Tuning a minibinder against BLOC-1 subunit 7

The target is biogenesis of lysosome-related organelles complex 1 subunit 7, from Anthozoa.

Target sequence: MADDIAVMSPPDATSREALSEGLLNLFKPAIQELDSKVHNVRQSQVELRTQIDALTEDLHKLQELQEIPLDLEPYVKKLMNSRRRIMLVNNILQNAQERLGRLHQSVTKETAKRKALLDASSKS

Starting binder sequence: SLKEKIKLIKKIKKRLKSVASGDFKEQIAFAKLAGDDIDEDEKKDVKKDAKKDKEDIDSIREDLSKYFTKYLKRLKKS

A model of the two together, with the target as the first chain:
Amino acid sequence: MADDIAVMSPPDATSREALSEGLLNLFKPAIQELDSKVHNVRQSQVELRTQIDALTEDLHKLQELQEIPLDLEPYVKKLMNSRRRIMLVNNILQNAQERLGRLHQSVTKETAKRKALLDASSKS
Amino acid sequence: SLKEKIKLIKKIKKRLKSVASGDFKEQIAFAKLAGDDIDEDEKKDVKKDAKKDKEDIDSIREDLSKYFTKYLKRLKKS
Repeated sequence: MADDIAVMSPPDATSREALSEGLLNLFKPAIQELDSKVHNVRQSQVELRTQIDALTEDLHKLQELQEIPLDLEPYVKKLMNSRRRIMLVNNILQNAQERLGRLHQSVTKETAKRKALLDASSKS
Repeated sequence: SLKEKIKLIKKIKKRLKSVASGDFKEQIAFAKLAGDDIDEDEKKDVKKDAKKDKEDIDSIREDLSKYFTKYLKRLKKS
């Protein structure tokens, strides 16, 4: 008697909660994939910055020796500009990771809330 | 010394070859991602900066690698 809404006739609120949970479960893998891609880009930014710093140091050593007629300053300036842009991009990526983290947390909380509501409806 | 200078120049050539060999592809691929979670202006900025950095690094690599190769050849002939 009390358990007669078993199949596909749950109250509209219970049916909407189940559909909402299904949609939220579709978002989780997409968020995780995007977060992985942001992580990969940030890792490559770290590697690029390290390579630029090492190259800049070696060019400065050549400048100090004054052994080469070529003026290295224009190249050092370009490397310094690239280093600055890399740091700006890294800030953009950090902000993106923070937003993805908040979104993942929200989806996780909403999924748990909807599951709890769905479980409560089934037991009544 | 000449030996130290040659060693440093060879080290620089090696770094020029390896710098950013694949990193810009990943940045450009990220900028092509569709998603409401990442601001379109931010994706556009990342793509623009990655292209500029690639252009600058490629220019430095080409100019300096050619120069140092010729410089080392002249030292071997003397």

All structures and binding effects described here are computed predictions, not laboratory measurements.

1. Assume the binder takes D to E at position 23, F to Q at 30, D to E at 56 and L to A at 64. Is binding predicted to drop? Yes, sharply, and the mutant cannot be placed reliably on the target. F30, in the binder's first helix, lay against target V38, V41 and L93, while L64, in its second, met target L59 and Y75. Losing these hydrophobic side chains probably matters more than lengthening two acids. The starting binder remains the working design.

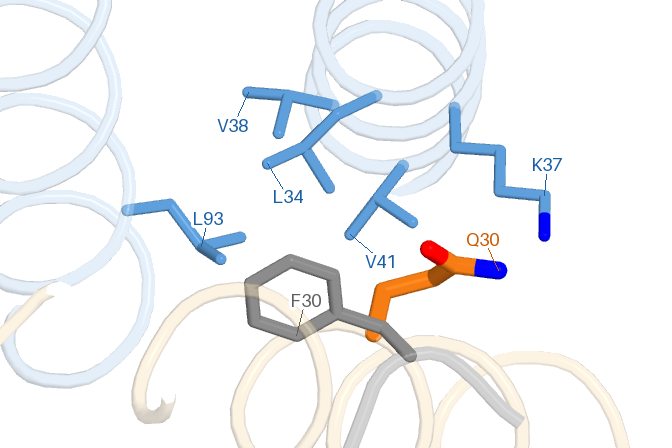
F to Q at binder position 30 near target V38, V41 and L93, with the old side chain gray, the new one orange and target residues blue. These views use one predicted model apiece and draw its polar contacts as dashes; the discussion ignores those that don't recur across predictions.

2. True or false: K to Y at position 11, F to L at 24, D to N at 49 and D to M at 56 would cost the binder some binding. True, a loss is predicted. Binder positions 11 and 56 give up salt bridges to target D58 and R85, and the smaller L24 falls short of target L48. N49 keeps its contacts with target R85 and V89. The cost cannot be pinned on one substitution.

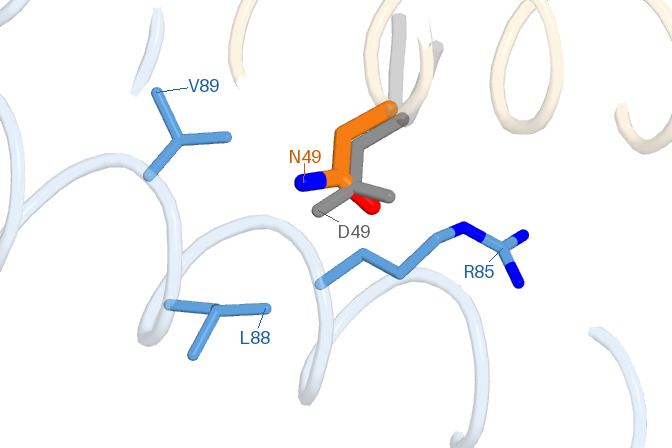
D to N at binder position 49, with target R85, L88 and V89.

3. Does the mutant with D to F at position 53, I to F at 60, L to Y at 64 and Y to F at 67 improve binding? No, a large regression is predicted, with no dependable bound arrangement. All four sit in the binder's second helix. Phenylalanine cannot reproduce D53's salt bridge to target R85, and new rings at 60 and 64 may crowd target Y75.

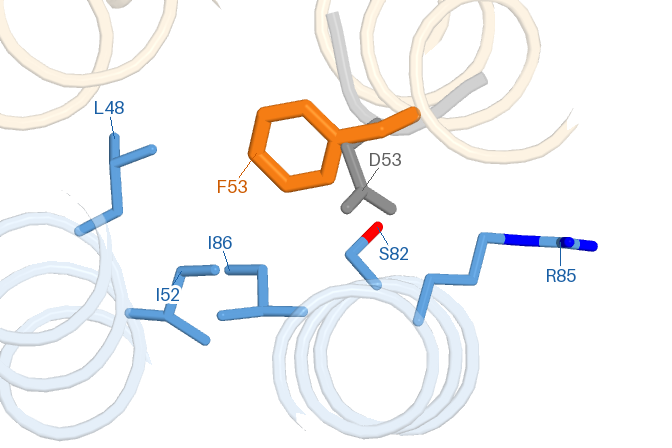
D to F at binder position 53, with target L48, S82, R85 and I86.

4. What happens to binding with L to E at position 8, V to G at 19, D to N at 49 and L to K at 64? It likely falls steeply, and the model finds no convincing placement. Binder L8 and L64 touched target L62 and L59, respectively, so charges now occupy hydrophobic sites. Glycine also removes the side chain that met target Q51 and may loosen the binder's first helix.

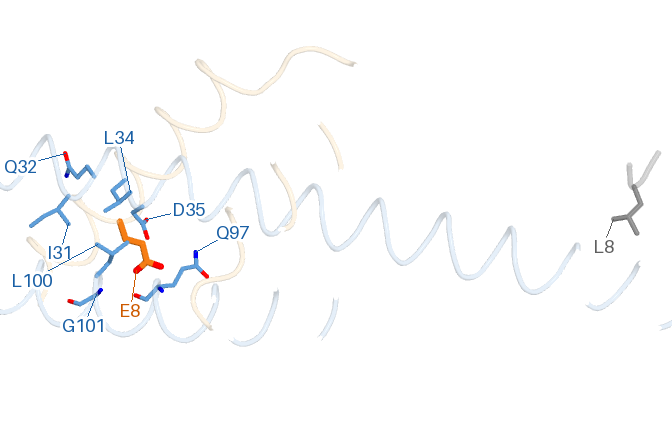
L to E at binder position 8, with the mutant overlaid on the earlier design's pose and target residues including L34, D35, Q97 and L100.

5. Is Q to H at position 27 with K to R at 52 an upgrade over the working design? No, it is a predicted sideways move. Binder H27 loses a hydrogen bond to target Q45 but still touches it and adds target V41. Binder R52 lies against target R85 as the lysine did, positive charge beside positive charge. Neither substitution is kept.

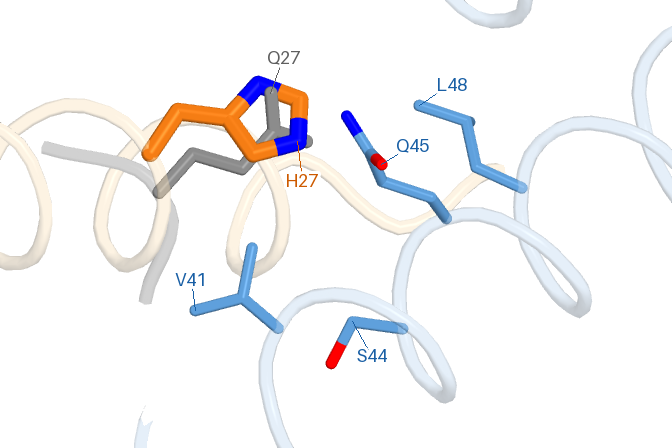
Q to H at binder position 27, with target V41, S44, Q45 and L48.

6. Assume K to R at position 5, D to S at 23, V to F at 46 and Y to I at 67. Is binding predicted to drop? Yes. Binder R5 trades a salt bridge with target E67 for contact with target L65, and the short S23 only grazes the target. Binder F46 shifts from target I92 to L93, and I67 from target I68 to Y75. Binder D63 also loses its hydrogen bond to that tyrosine, so several small disruptions may add up.

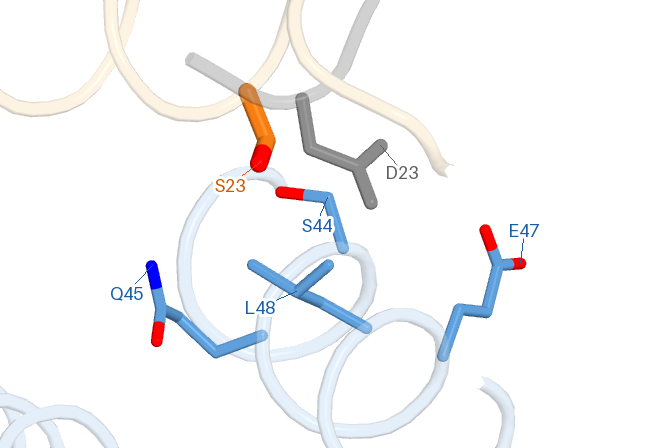
D to S at binder position 23, with target S44, Q45, E47 and L48.

7. True or false: L to I at position 64, alone, would cost some binding. True, and the predicted loss is large. The binder's leucine reached both target L59 and Y75, whereas isoleucine reaches only Y75, and distant contacts rearrange. The two side chains are equally large, but isoleucine branches nearer the backbone. This site therefore seems to select for shape as well as hydrophobicity.

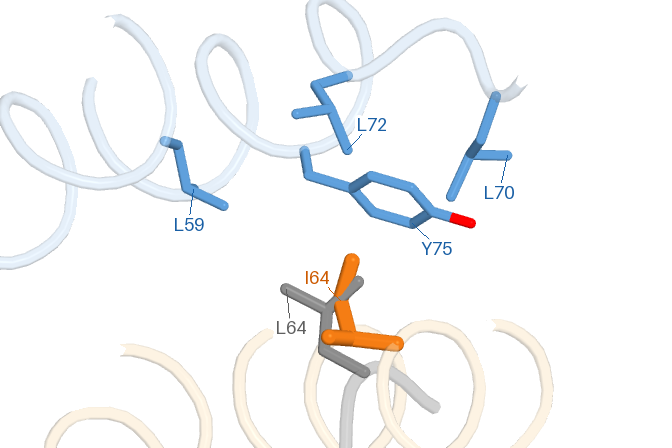
L to I at binder position 64, with target L59, L70, L72 and Y75.

8. Does I to W at position 60 improve binding? No, it is a severe regression in the model. Tryptophan touches the same target residues, Y75, K78 and L79, so local contacts do not explain the result. Elsewhere, binder V46 leaves target V89 and binder D53 loses its hydrogen bond to target S82. The bulky ring may push the second helix out of position.

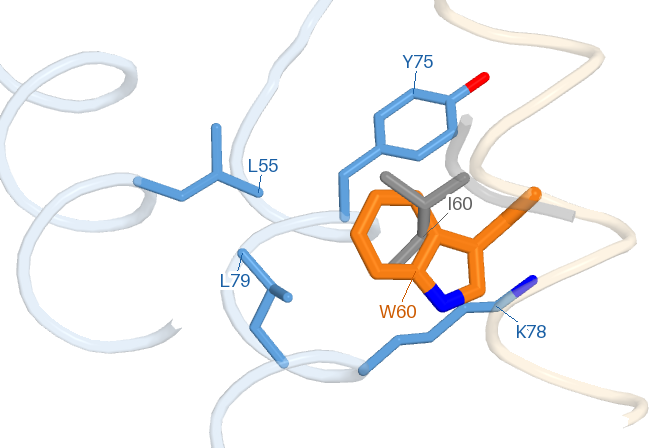
I to W at binder position 60, with target L55, Y75, K78 and L79.

9. What happens with S to Q at position 59 and L to V at 64? Binding likely goes far down. Binder S59 only brushed target K78, and glutamine finds no lasting partner. Binder V64 misses target L59 and scarcely reaches target Y75. Given the isoleucine result, this shorter side chain, also branched near the backbone, is the likelier cause.

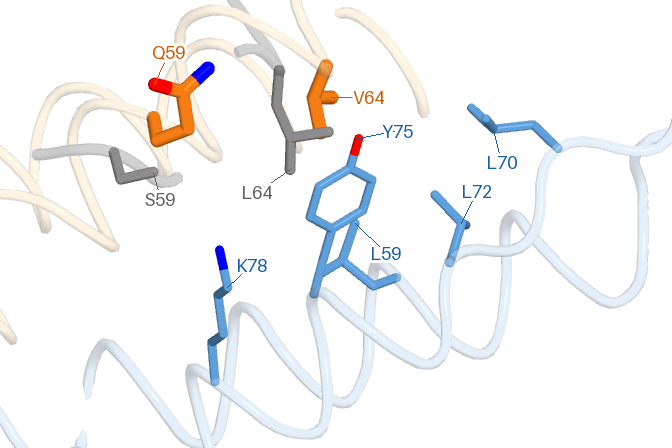
L to V at binder position 64 and S to Q at 59, with target L59, L72, Y75 and K78.

10. Is K to R at position 5, S to L at 18, F to H at 30 and F to Y at 68 an upgrade? No, it is a major predicted downgrade. Binder R5 again misses the salt bridge to target E67, and the more polar H30 keeps target V41 but loses V38 and L93. Binder L18 remains at the fringe of target Q51. Binder Y68 still meets target L62, though its hydroxyl may suit that nonpolar neighbor poorly.

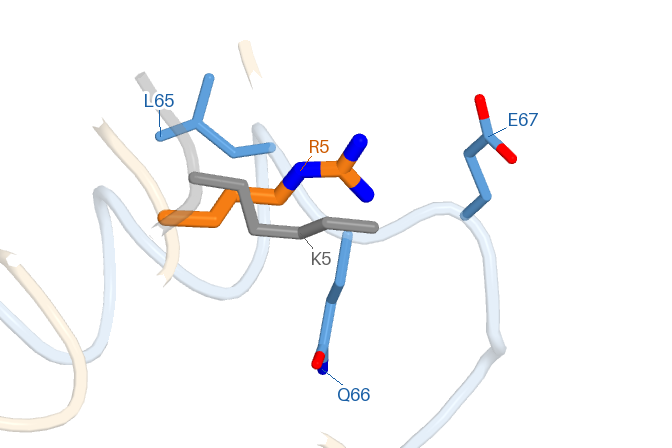
K to R at binder position 5, with target L65, Q66 and E67.

11. Assume E to S at position 26 and Y to R at 71. Is binding predicted to drop? No, it is predicted to rise. Binder S26 still touches target V41, while R71 gives up the tyrosine's contact with target I68 and its hydrogen bond to the backbone of target E67. These local changes do not explain a gain. The binder may simply sit better, since its V19 now reaches target I52 and L55. Both substitutions enter the working design.

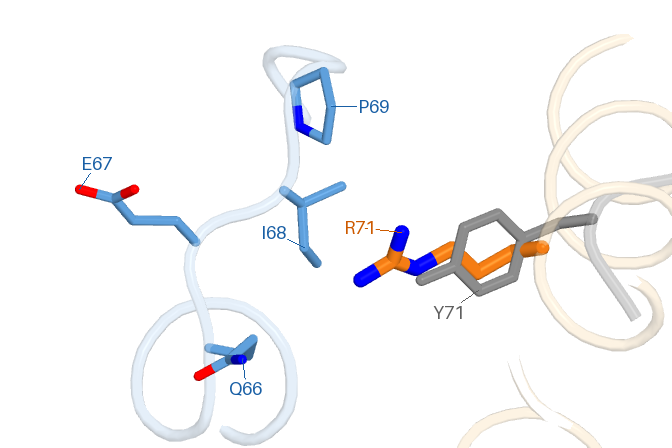
Y to R at binder position 71, with target Q66, E67, I68 and P69.

12. True or false: L to F at position 8, I to Q at 12, D to N at 23 and D to E at 37 would cost some binding. True, the predicted loss is heavy, and no trustworthy complex emerges. Binder L8 and I12 both lay against target L62, so enlarging one and making the other polar plausibly spoils that patch. The hydrogen bonds of binder D23 to target S44 and Q45, and the salt bridge from the binder's loop residue D37 to target R99, may also suffer.

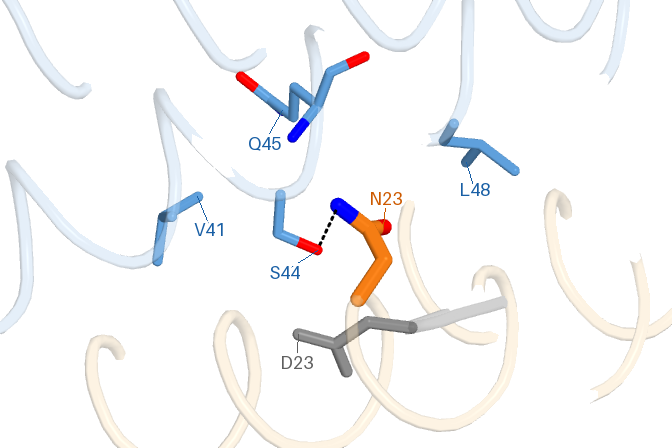
D to N at binder position 23, with target V41, S44, Q45 and L48.

13. Does K to D at position 11, D to E at 23, D to L at 49 and I to A at 60 improve binding? Yes, an improvement is predicted. Binder L49 exchanges a salt bridge with target R85 for packing against R85, L88 and V89, a surface that should suit leucine. The others give up contacts: binder D11 loses the salt bridge to target D58, E23 its hydrogen bonds, and A60 retains only target Y75. Leucine is a plausible source of the gain but is not tested alone. All four are carried forward.

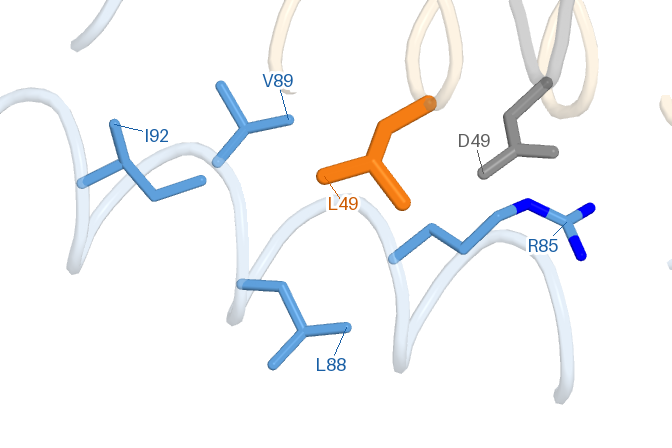
D to L at binder position 49, with target R85, L88, V89 and I92.

14. What happens with A to I at position 29? Binding likely goes down. The binder's alanine touched target V41, and isoleucine adds target N40. However, binder L33 loses target V38 and binder I57 loses target I52. The extra bulk may shift the first helix where it runs close to the target.

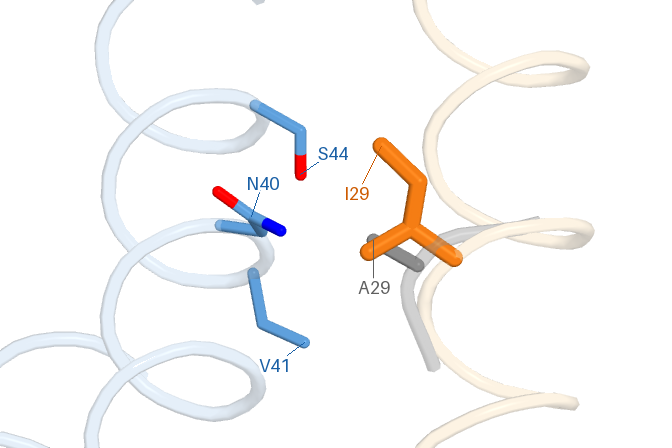
A to I at binder position 29, with target N40, V41 and S44.

15. Is F to Q at position 68 an upgrade? No, it is a steep predicted downgrade. Late in the binder's second helix, phenylalanine nestled among target L59, L62 and I68, while glutamine makes no stable contact. As the only substitution, it suggests that this hydrophobic cluster needs a large nonpolar partner.

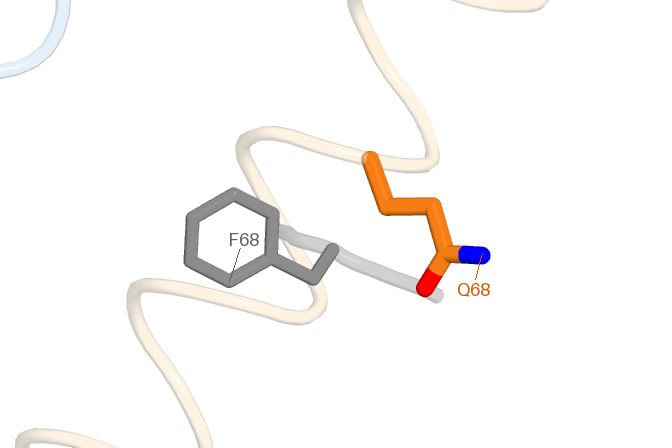
F to Q at binder position 68, with the old binder overlaid on the new pose and no target residue near enough to draw.

16. Assume D to W at position 53 and D to Q at 56. Is binding predicted to drop? No, it is predicted to stay level. Both binder acids lose their salt bridges to target R85. In exchange, W53 spreads across target Q45, L48, S82, R85 and I86, and Q56 hydrogen-bonds to target R85 and the backbone of S82. New contacts apparently offset the lost charge pairs, and the working design is unchanged.

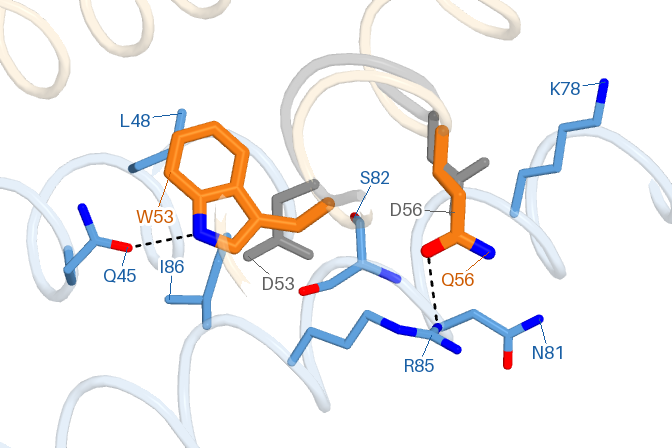
D to W at binder position 53 and D to Q at 56, with target residues including Q45, L48, S82, R85 and I86.

17. True or false: A to M at position 50 would cost some binding. False, it is predicted to gain. This second-helix alanine had no steady partner, and methionine reaches just to target Q45 and V89. Elsewhere, binder V19 gains target I52 and binder E23 gains target L48, while binder F30 loses several contacts. So light a touch hardly explains the gain, though the flexible side chain may help the helices settle. M50 joins the working design.

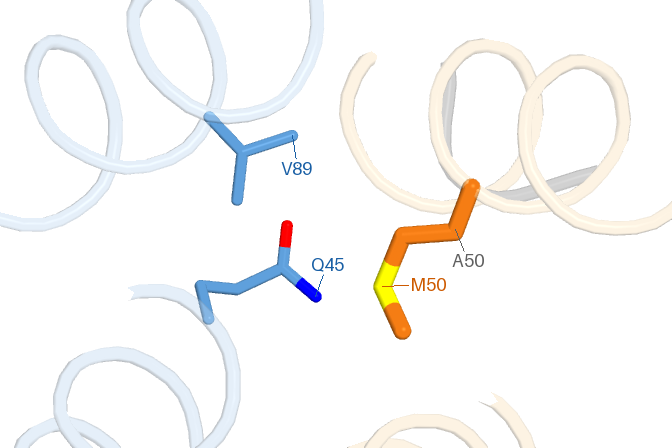
A to M at binder position 50, with target Q45 and V89.

18. Does K to E at position 5, L to I at 16, A to I at 60 and K to A at 77 improve binding? No, predicted binding is about the same. Binder E5 loses the salt bridge to target E67, I16 keeps target L55, I60 regains target K78 and L79, and position 77 stays clear of the target. Unless the effects cancel, neither that salt bridge nor the choice of alanine over isoleucine at 60 is decisive. The mutant is set aside.

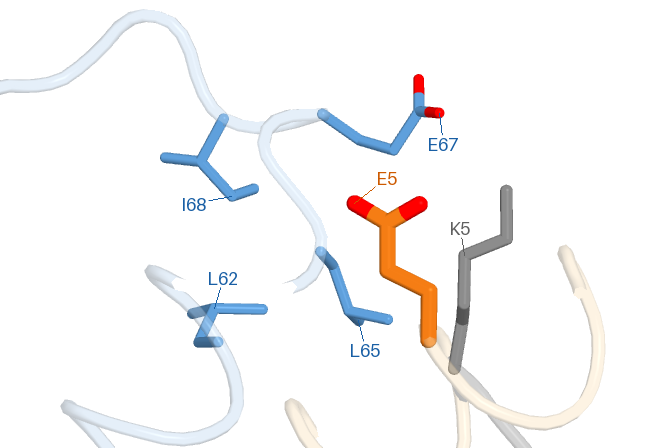
K to E at binder position 5, with target L62, L65, E67 and I68.

19. What happens with D to N at both positions 53 and 63? Binding likely stays put. Binder N53 replaces its salt bridge to target R85 with hydrogen bonds to R85 and the backbone of target S82, and N63 keeps the hydrogen bond to target Y75. Neutral polar groups seem sufficient here. The working design stands.

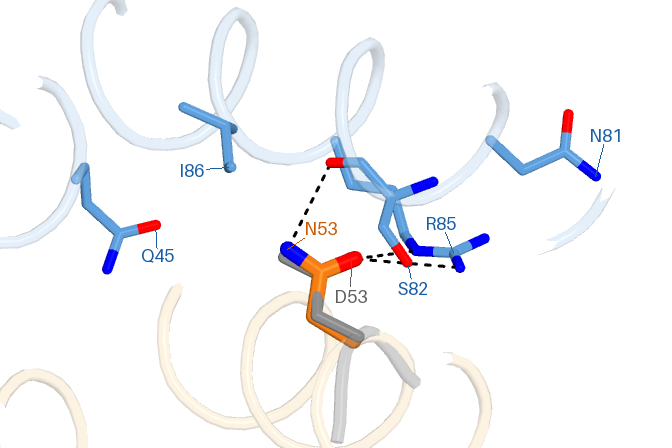
D to N at binder position 53, with target Q45, N81, S82, R85 and I86.

The best design is mutant 17, which carries D11, E23, S26, L49, M50, A60 and R71. Its modelled interface is confident, and it is predicted to bind far better than the starting binder.

Final binder sequence: SLKEKIKLIKDIKKRLKSVASGEFKSQIAFAKLAGDDIDEDEKKDVKKLMKKDKEDIDSAREDLSKYFTKRLKRLKKS

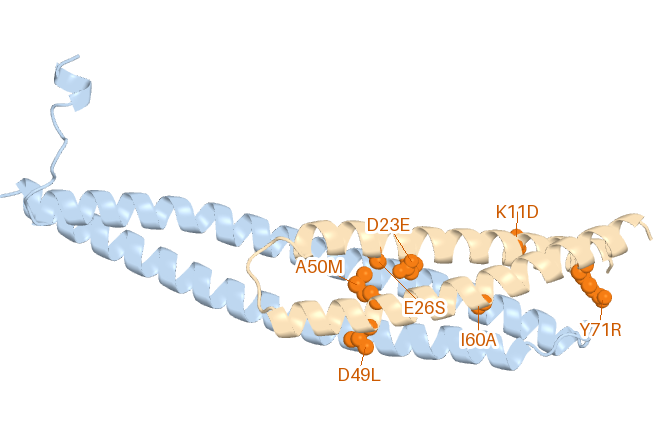
The whole final complex, with the target pale blue, the binder pale orange and side chains that differ from the start as orange spheres.

The predictions favor a binder whose two helices present closely fitted nonpolar side chains. The clearest needs are leucine at binder position 64, against target L59 and Y75, and phenylalanine at 68, among target L59, L62 and I68. Binder L8 and I12 cover target L62, L16 and V19 meet target L55, and V46 and L49 cover the surface around target V89. These appear best kept hydrophobic, though they were changed only in groups. Methionine is favored over alanine at 50.

Polar positions look more forgiving. In the final model, binder S26 hydrogen-bonds to target S44 and Q45, and binder D63 to target Y75. Binder R15 pairs with target D58, and binder D53 and D56 with target R85, although neutral hydrogen-bonding side chains serve about as well at 53 and 56.

The predictions argue against side chains branched near the backbone at 64, a polar replacement at 68, and excess bulk at 29 and 60, where alanine suffices. For this target, fit appears to count for more than side-chain size or added contacts.